The starting design was a 93-residue minibinder that lay against a heavy-metal-associated domain-containing protein from Winogradskyella, meeting it with three helices and adjoining loops.

Target sequence: MSLISNKVVPGKEGQVFGTNAKLSKDLEKIRQKILTVPGVNHVTINEHVFPRELKVCTDCLVELKAIEDVVIPLGFHVVPKEAFDF

Starting binder sequence: GLSPAERRFREAAEGRNGFPRVREGDLSAEQFRALSSGRPPPGASPEARRLFREADRVMNQIFALLRQPDYDRRRARRLAMRWIELVAELRAQ

Folding the sequences together gives this model.
Amino acid sequence: MSLISNKVVPGKEGQVFGTNAKLSKDLEKIRQKILTVPGVNHVTINEHVFPRELKVCTDCLVELKAIEDVVIPLGFHVVPKEAFDF
Amino acid sequence: GLSPAERRFREAAEGRNGFPRVREGDLSAEQFRALSSGRPPPGASPEARRLFREADRVMNQIFALLRQPDYDRRRARRLAMRWIELVAELRAQ
Repeated sequence: MSLISNKVVPGKEGQVFGTNAKLSKDLEKIRQKILTVPGVNHVTINEHVFPRELKVCTDCLVELKAIEDVVIPLGFHVVPKEAFDF
Repeated sequence: GLSPAERRFREAAEGRNGFPRVREGDLSAEQFRALSSGRPPPGASPEARRLFREADRVMNQIFALLRQPDYDRRRARRLAMRWIELVAELRAQ
């Protein structure tokens, strides 16, 4: 379980986010920006799916909003994969 | 109607928890590149060009909607289903 009450749970499993960013250059910018969020220790990109995905691993509980918000100024969105259960 | 392969793709996408997605192997390399760039390849038919552009537009609408705290779930479902249909039609090209 990677997500509880709008927070990313620490551990090796990580939380997967979808993004509307497409180009490798833009995905790398997003990855670097998410790494600036306190508690985030690792971010990987999956370009073998569309929409593209990023997996975020943390060392502590990290607010989803903190991750989502650092990406908006780059012109893109990231959303947790579980948010698409509609 | 849809081919068996198109039907399996639609059913897998519709039955999946989380965000609908296309794996790299679900389309030709050219189709996947075009979908993921949002631009049709040079020489694409008018119908293929229309499908790529519409799929990109719908995808961006989905992401914009899902960022809203109390987004309209019915609209999200309609957009997601529309996107799945567009990808299925594109796959048939």

All structures and outcomes here were computed rather than measured, and real binding may differ.

A binder loop paired its backbone with the target's His48 and Phe50, while the binder's second helix packed around Phe50. The third helix crossed a surface that included the target's Pro51 and Val79, and the fourth met its terminal Phe86. Each candidate carried one edit to the running best, initially this design.

The first candidate changed arginine 21 to isoleucine in the binder's pairing loop. The arginine formed a salt bridge with the target's Glu53 but also lay near its like-charged Lys81. Predicted binding was essentially unchanged, and the edit was not kept. Isoleucine packed against the target's Val49, and this contact, with relief of the repulsion, may have offset the lost salt bridge.

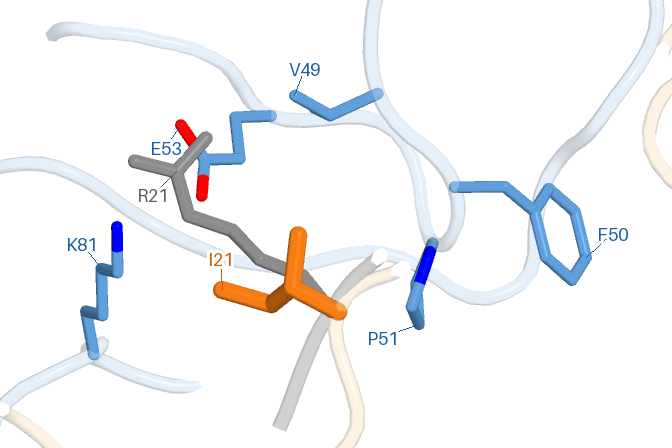
Arginine 21 (gray) to isoleucine (orange), with the target's Val49, Glu53, Lys81 and neighbors in blue. Here and below, any dashes link polar atoms that lie close in one sampled model; some don't hold up in repeat predictions, and the text doesn't count them.

In the third helix, the next edit was phenylalanine 63 to leucine. The ring had reached the target's Gly18, Thr19, Asn20, Pro51, His77, Val79 and Phe84. This candidate was a poorer predicted binder. Leucine retained only Asn20, and the binder's Arg67 lost its contacts with the target's Glu68 and Val79. A smaller, branched side chain probably could not cover so broad a surface.

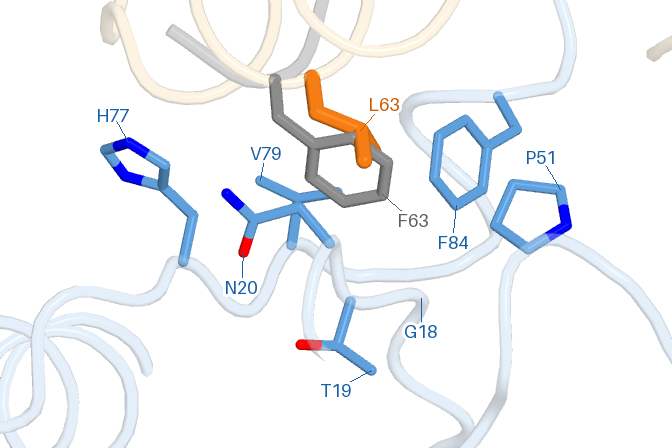
Phenylalanine 63 to leucine, with target residues including Asn20, Pro51, His77 and Val79.

Serine 36 to valine replaced a second-helix residue that touched the target's Phe50 and hydrogen-bonded to its Arg52. The two designs were comparable by the score, so serine stayed. Valine packed against both residues, apparently trading a polar contact for a nonpolar one of similar worth. Elsewhere, the binder's Arg67 exchanged its salt bridges for a hydrogen bond to the target's His77.

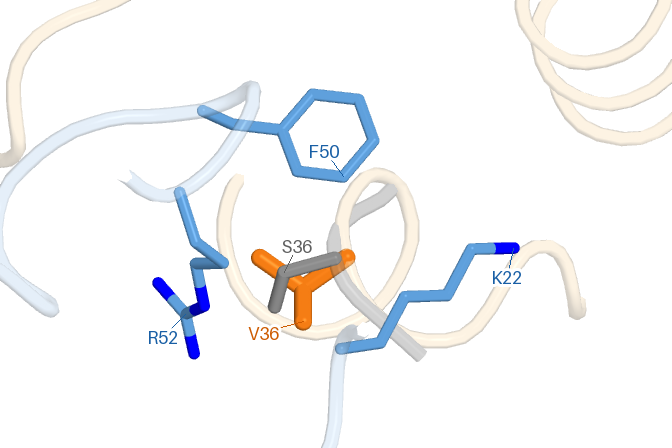
Serine 36 to valine, beside the target's Lys22, Phe50 and Arg52.

One turn away, phenylalanine 32 to tryptophan enlarged a ring that rested on the target's Val49 and Phe50. The edit was expected to enhance affinity, and this candidate became the running best. Tryptophan kept both contacts and also reached the target's His48. Wider coverage of that loop likely outweighed losses elsewhere, including the hydrogen bond from the binder's Ser36 to the target's Arg52.

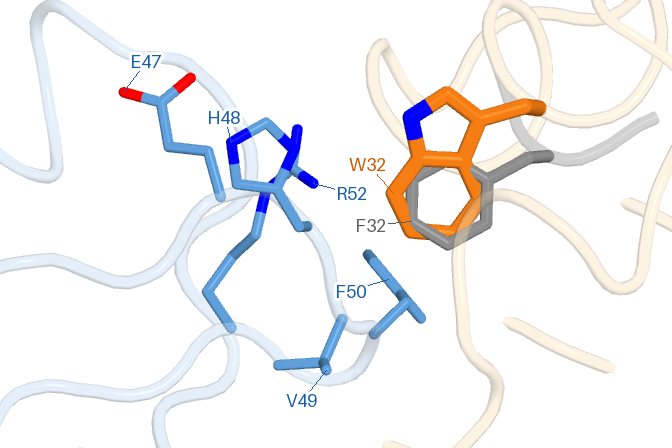
Phenylalanine 32 to tryptophan, with the target loop containing His48, Val49 and Phe50.

With Trp32 carried forward, the binder was edited from phenylalanine 63 to lysine. In this background the ring lay against the target's Gly18, Thr19, Asn20, Pro51 and Val79. The result was a far poorer predicted binder. It could not be placed reliably on the target, so the lysine's contacts were unknown. Putting a flexible, charged chain where a flat nonpolar ring had packed was presumably costly.

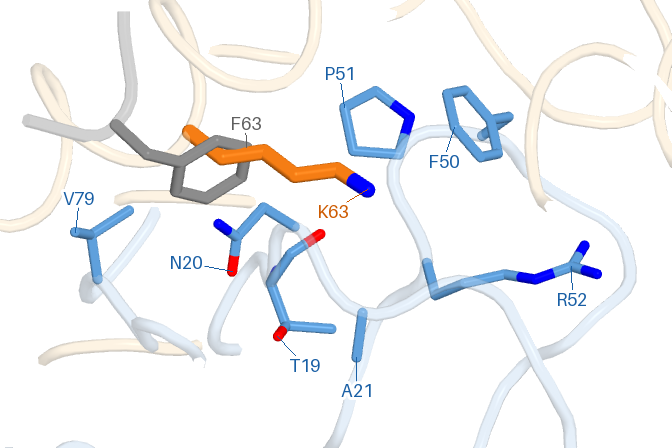
Phenylalanine 63 to lysine, overlaid on the earlier design's pose near the target's Thr19, Asn20, Pro51 and Val79.

Glutamate 24 to leucine altered a binder loop residue that held the target's His48 through backbone pairing, a further hydrogen bond and packing. By the score, the candidate was far inferior to the running best. Only the backbone bond survived, suggesting that the glutamate side chain mattered in its own right. Leucine had no polar group to offer the histidine ring.

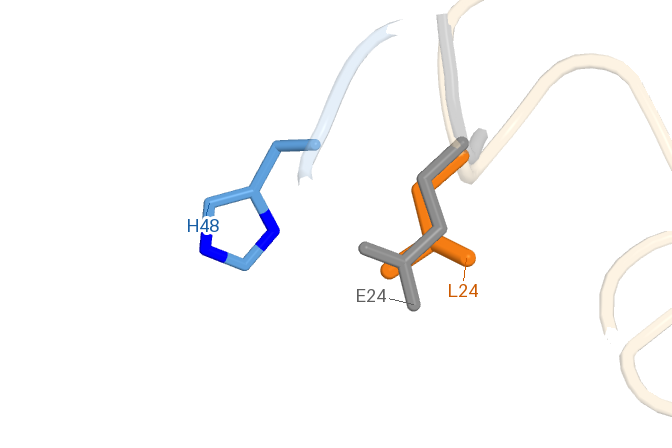
Glutamate 24 to leucine, beside the target's His48.

Another candidate changed leucine 66 to phenylalanine, where the third helix met the target's Val79, Phe84 and Phe86. This was expected to reduce affinity. The new ring touched the same residues, so the contacts did not explain the decline.

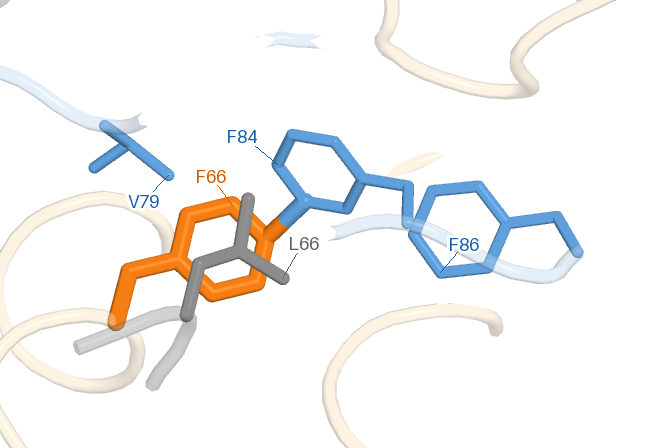
Leucine 66 to phenylalanine, among the target's Val79, Phe84 and Phe86.

Phenylalanine 63 to alanine left a methyl group in place of the ring that spanned the target's Gly18 to Asn20, Pro51 and Val79. A large reduction in affinity was predicted, and no dependable binding arrangement emerged. Because alanine added no charge, the missing ring offered the simplest explanation shared by the leucine, lysine and alanine results.

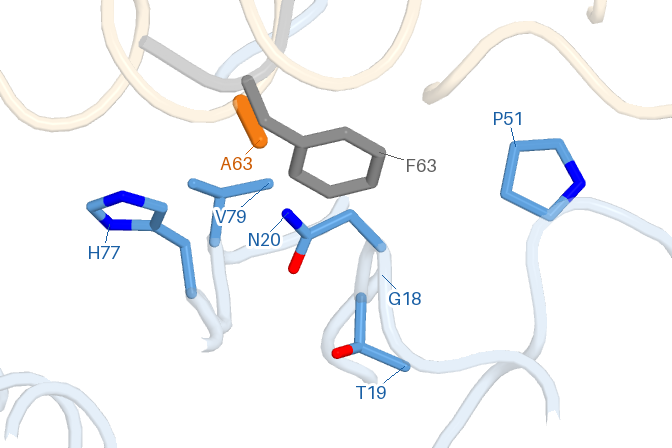
Phenylalanine 63 to alanine, with the target's Gly18, Thr19, Asn20, Pro51, His77 and Val79.

Glutamate 24 to serine put a small polar residue where the binder had packed and hydrogen-bonded against the target's His48. The candidate was a poorer predicted binder than the running best. Like leucine, serine kept only the backbone bond. Its hydroxyl probably sat too close to the main chain to reach the histidine ring.

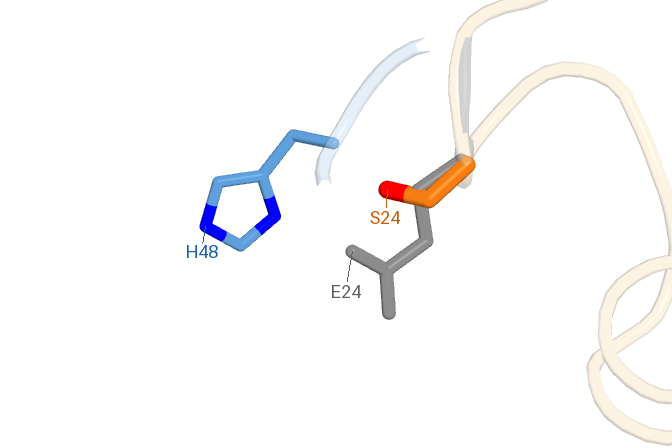
Glutamate 24 to serine, next to the target's His48.

In the second helix, leucine 35 to proline replaced a side chain lying against the target's Phe50. This candidate proved far inferior by the score. Proline only grazed Phe50, and new binder contacts with the target's Ala83 and Phe84 did not compensate. Lacking an amide hydrogen, proline may also have disturbed the helix that carried Trp32.

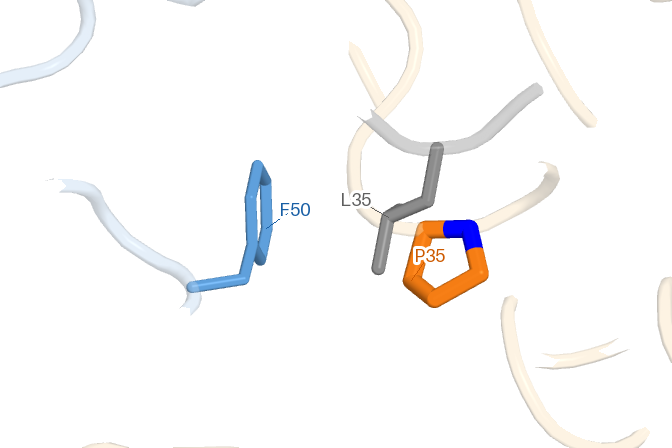
Leucine 35 to proline, with the target's Phe50.

The next edit was asparagine 17 to alanine. In the running best, this binder loop residue hydrogen-bonded to the backbone of the target's Lys81 and Phe84, packed against Phe84 and paired its own backbone with Phe86. The edit was expected to reduce affinity. Alanine made only faint contact with the target's Asp85, which suggested that the asparagine amide had helped hold the target's tail.

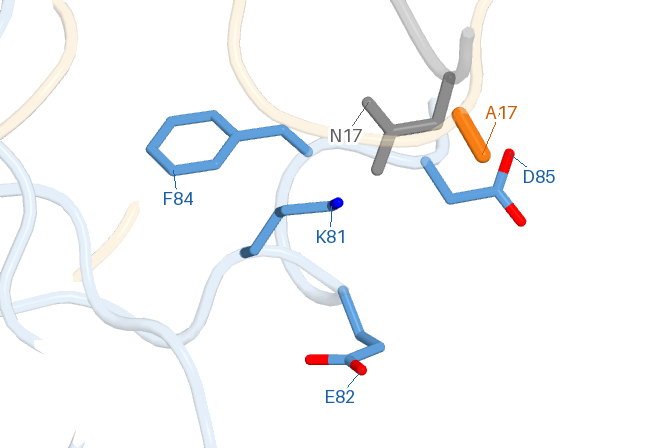
Asparagine 17 to alanine, near the target's Lys81, Glu82, Phe84 and Asp85.

Glutamate 24 to aspartate kept the charge facing the target's His48 but shortened the side chain by one methylene. The candidate was inferior by the score. Aspartate scarcely reached His48, and even the backbone bond was gone. Taken together, the substitutions here implied a need for both glutamate's length and its hydrogen-bonding tip.

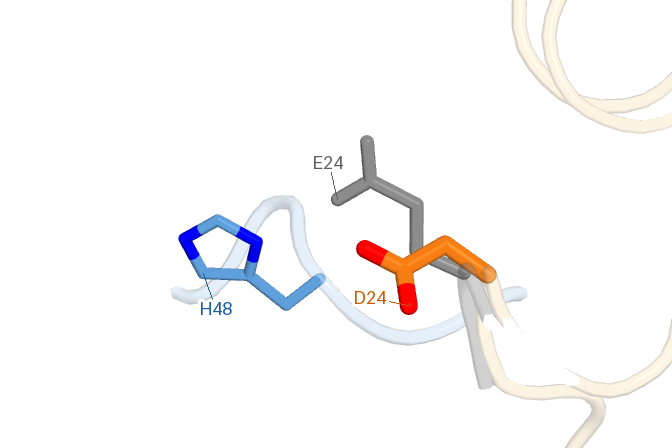
Glutamate 24 to aspartate, alongside the target's His48.

Alanine 64 to arginine lengthened a third-helix residue that had no consistent contact with the target. The candidate was a better predicted binder and became the running best. Arginine merely brushed the target's His77, too little to account for the gain. A longer-range electrostatic effect was possible but unproven.

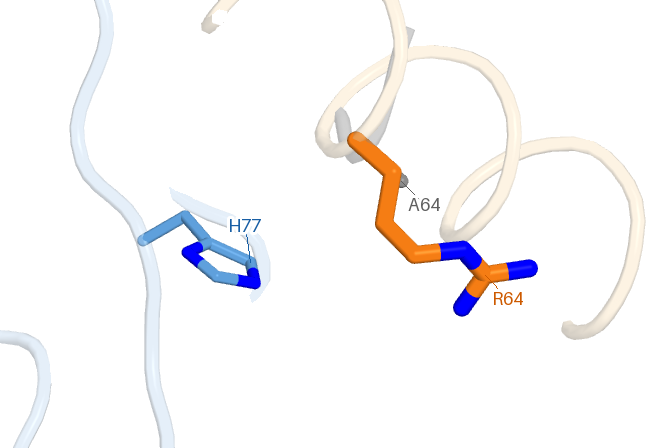
Alanine 64 to arginine, near the target's His77.

On the binder now carrying Trp32 and Arg64, glycine 18 to serine changed a loop residue that lightly touched the target's Phe86. Reduced affinity was expected. Serine made only glancing contacts with the target's Phe84, Asp85 and Phe86, while the binder's Asn17 lost its hydrogen bonds to the target's Lys81 and Phe84. Glycine may have allowed a backbone shape that positioned its neighbor.

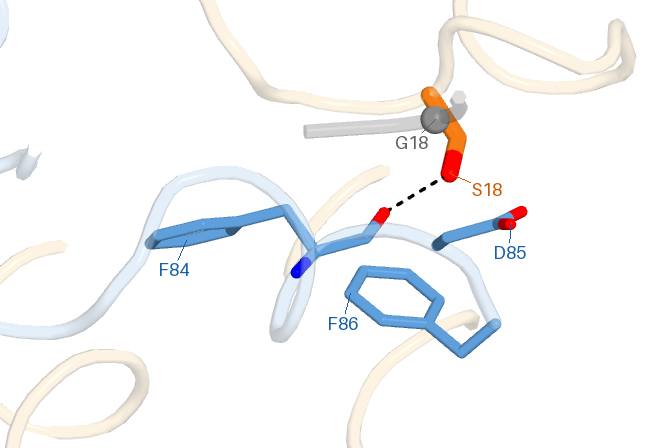
Glycine 18 to serine in the binder, beside the target's Phe84, Asp85 and Phe86.

Serine 37 to threonine added a methyl group where the second helix skimmed the target's Lys22 and Leu23. This gave a poorer predicted binder. Threonine packed against Leu23, but the binder's Asn17 again lost its hold on the target's Lys81 and Phe84. That distant loss may have outweighed the local gain, although the link between them was unclear.

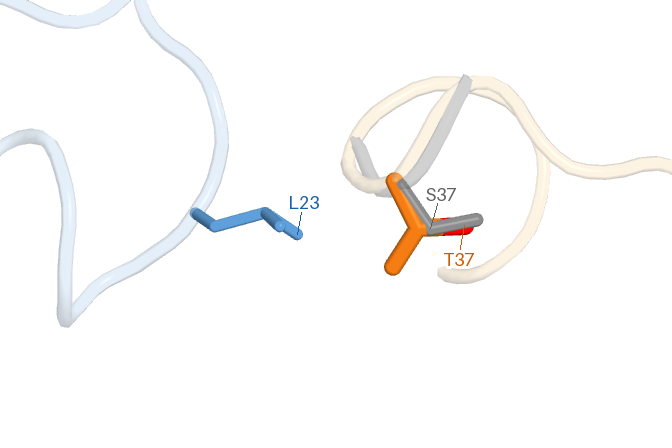
Serine 37 to threonine, with the target's Leu23.

Leucine 66 to phenylalanine was then tried in the Arg64 background, where leucine still touched the target's Val79, Phe84 and Phe86. Once more it was inferior by the score. The ring lost Phe86, and the binder's Asn17 lost its hydrogen bonds to the target's tail. Both results suggested that leucine's shape suited this cluster better than a bulkier ring.

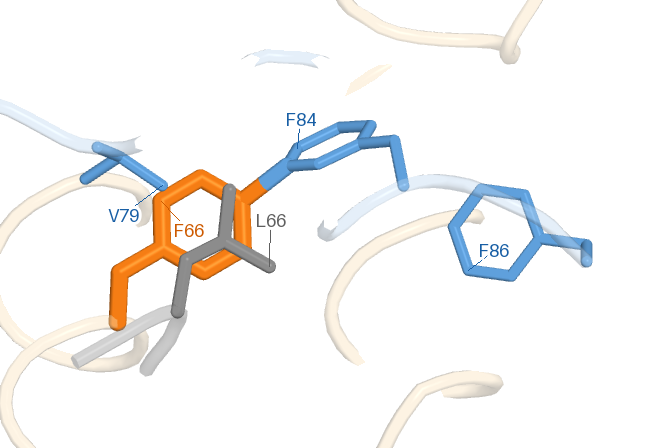
Leucine 66 to phenylalanine, shown with the target's Val79, Phe84 and Phe86.

In the fourth helix, arginine 77 to methionine replaced a residue that packed against the target's Phe86 and hydrogen-bonded to its backbone. The edit was expected to reduce affinity. Methionine preserved the packing but could not donate the hydrogen bond, and the binder's Asn17 lost its bonds too. Added packing on Phe86 from the binder's Phe9 and Arg73 apparently did not replace these polar anchors.

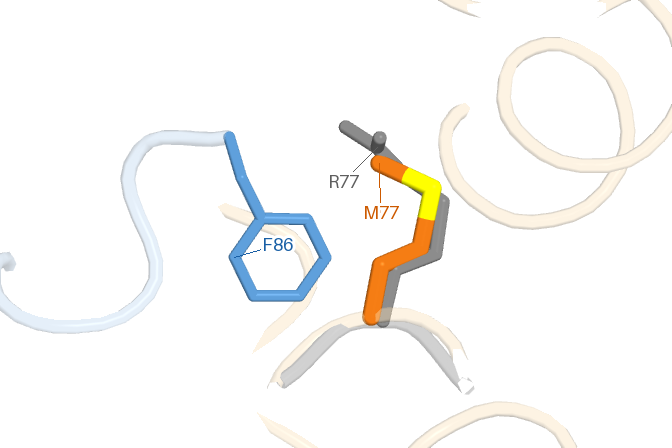
Arginine 77 to methionine, beside the target's Phe86.

The best design overall combined phenylalanine 32 to tryptophan with alanine 64 to arginine. It was a far better predicted binder than the starting design, and its interface was modelled with confidence.

Final binder sequence: GLSPAERRFREAAEGRNGFPRVREGDLSAEQWRALSSGRPPPGASPEARRLFREADRVMNQIFRLLRQPDYDRRRARRLAMRWIELVAELRAQ

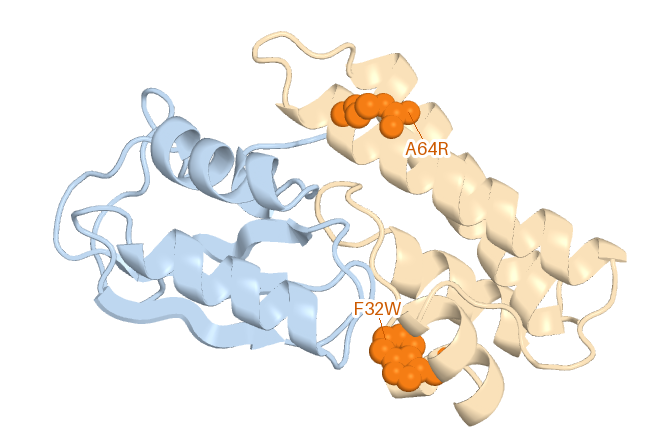
The final complex, with the target pale blue, the binder pale orange and its edited Trp32 and Arg64 side chains as orange spheres.

Against this target, the predictions favored aromatic side chains at two binder positions: Phe63 across the surface around the target's Asn20, Pro51 and Val79, and Trp32 along its His48 to Phe50 loop. Leucine suited binder positions 35 and 66, facing the target's Phe50 and its Val79, Phe84 and Phe86 cluster respectively. The favored polar residues were the binder's Glu24, reaching the target's His48, and the binder's Asn17 and Arg77, bonding to the backbone of the target's tail. Arginine was preferred at binder position 64 for unclear reasons, while positions 21 and 36 each tolerated the nonpolar residue tried.

The predictions disfavored removing the binder's ring at 63, shortening its glutamate at 24 or stripping hydrogen-bonding groups from 17, 24 or 77. They also weighed against proline at 35 and added bulk at 18, 37 or 66, where any new contact tended to come with the loss of hydrogen bonds to the target's tail.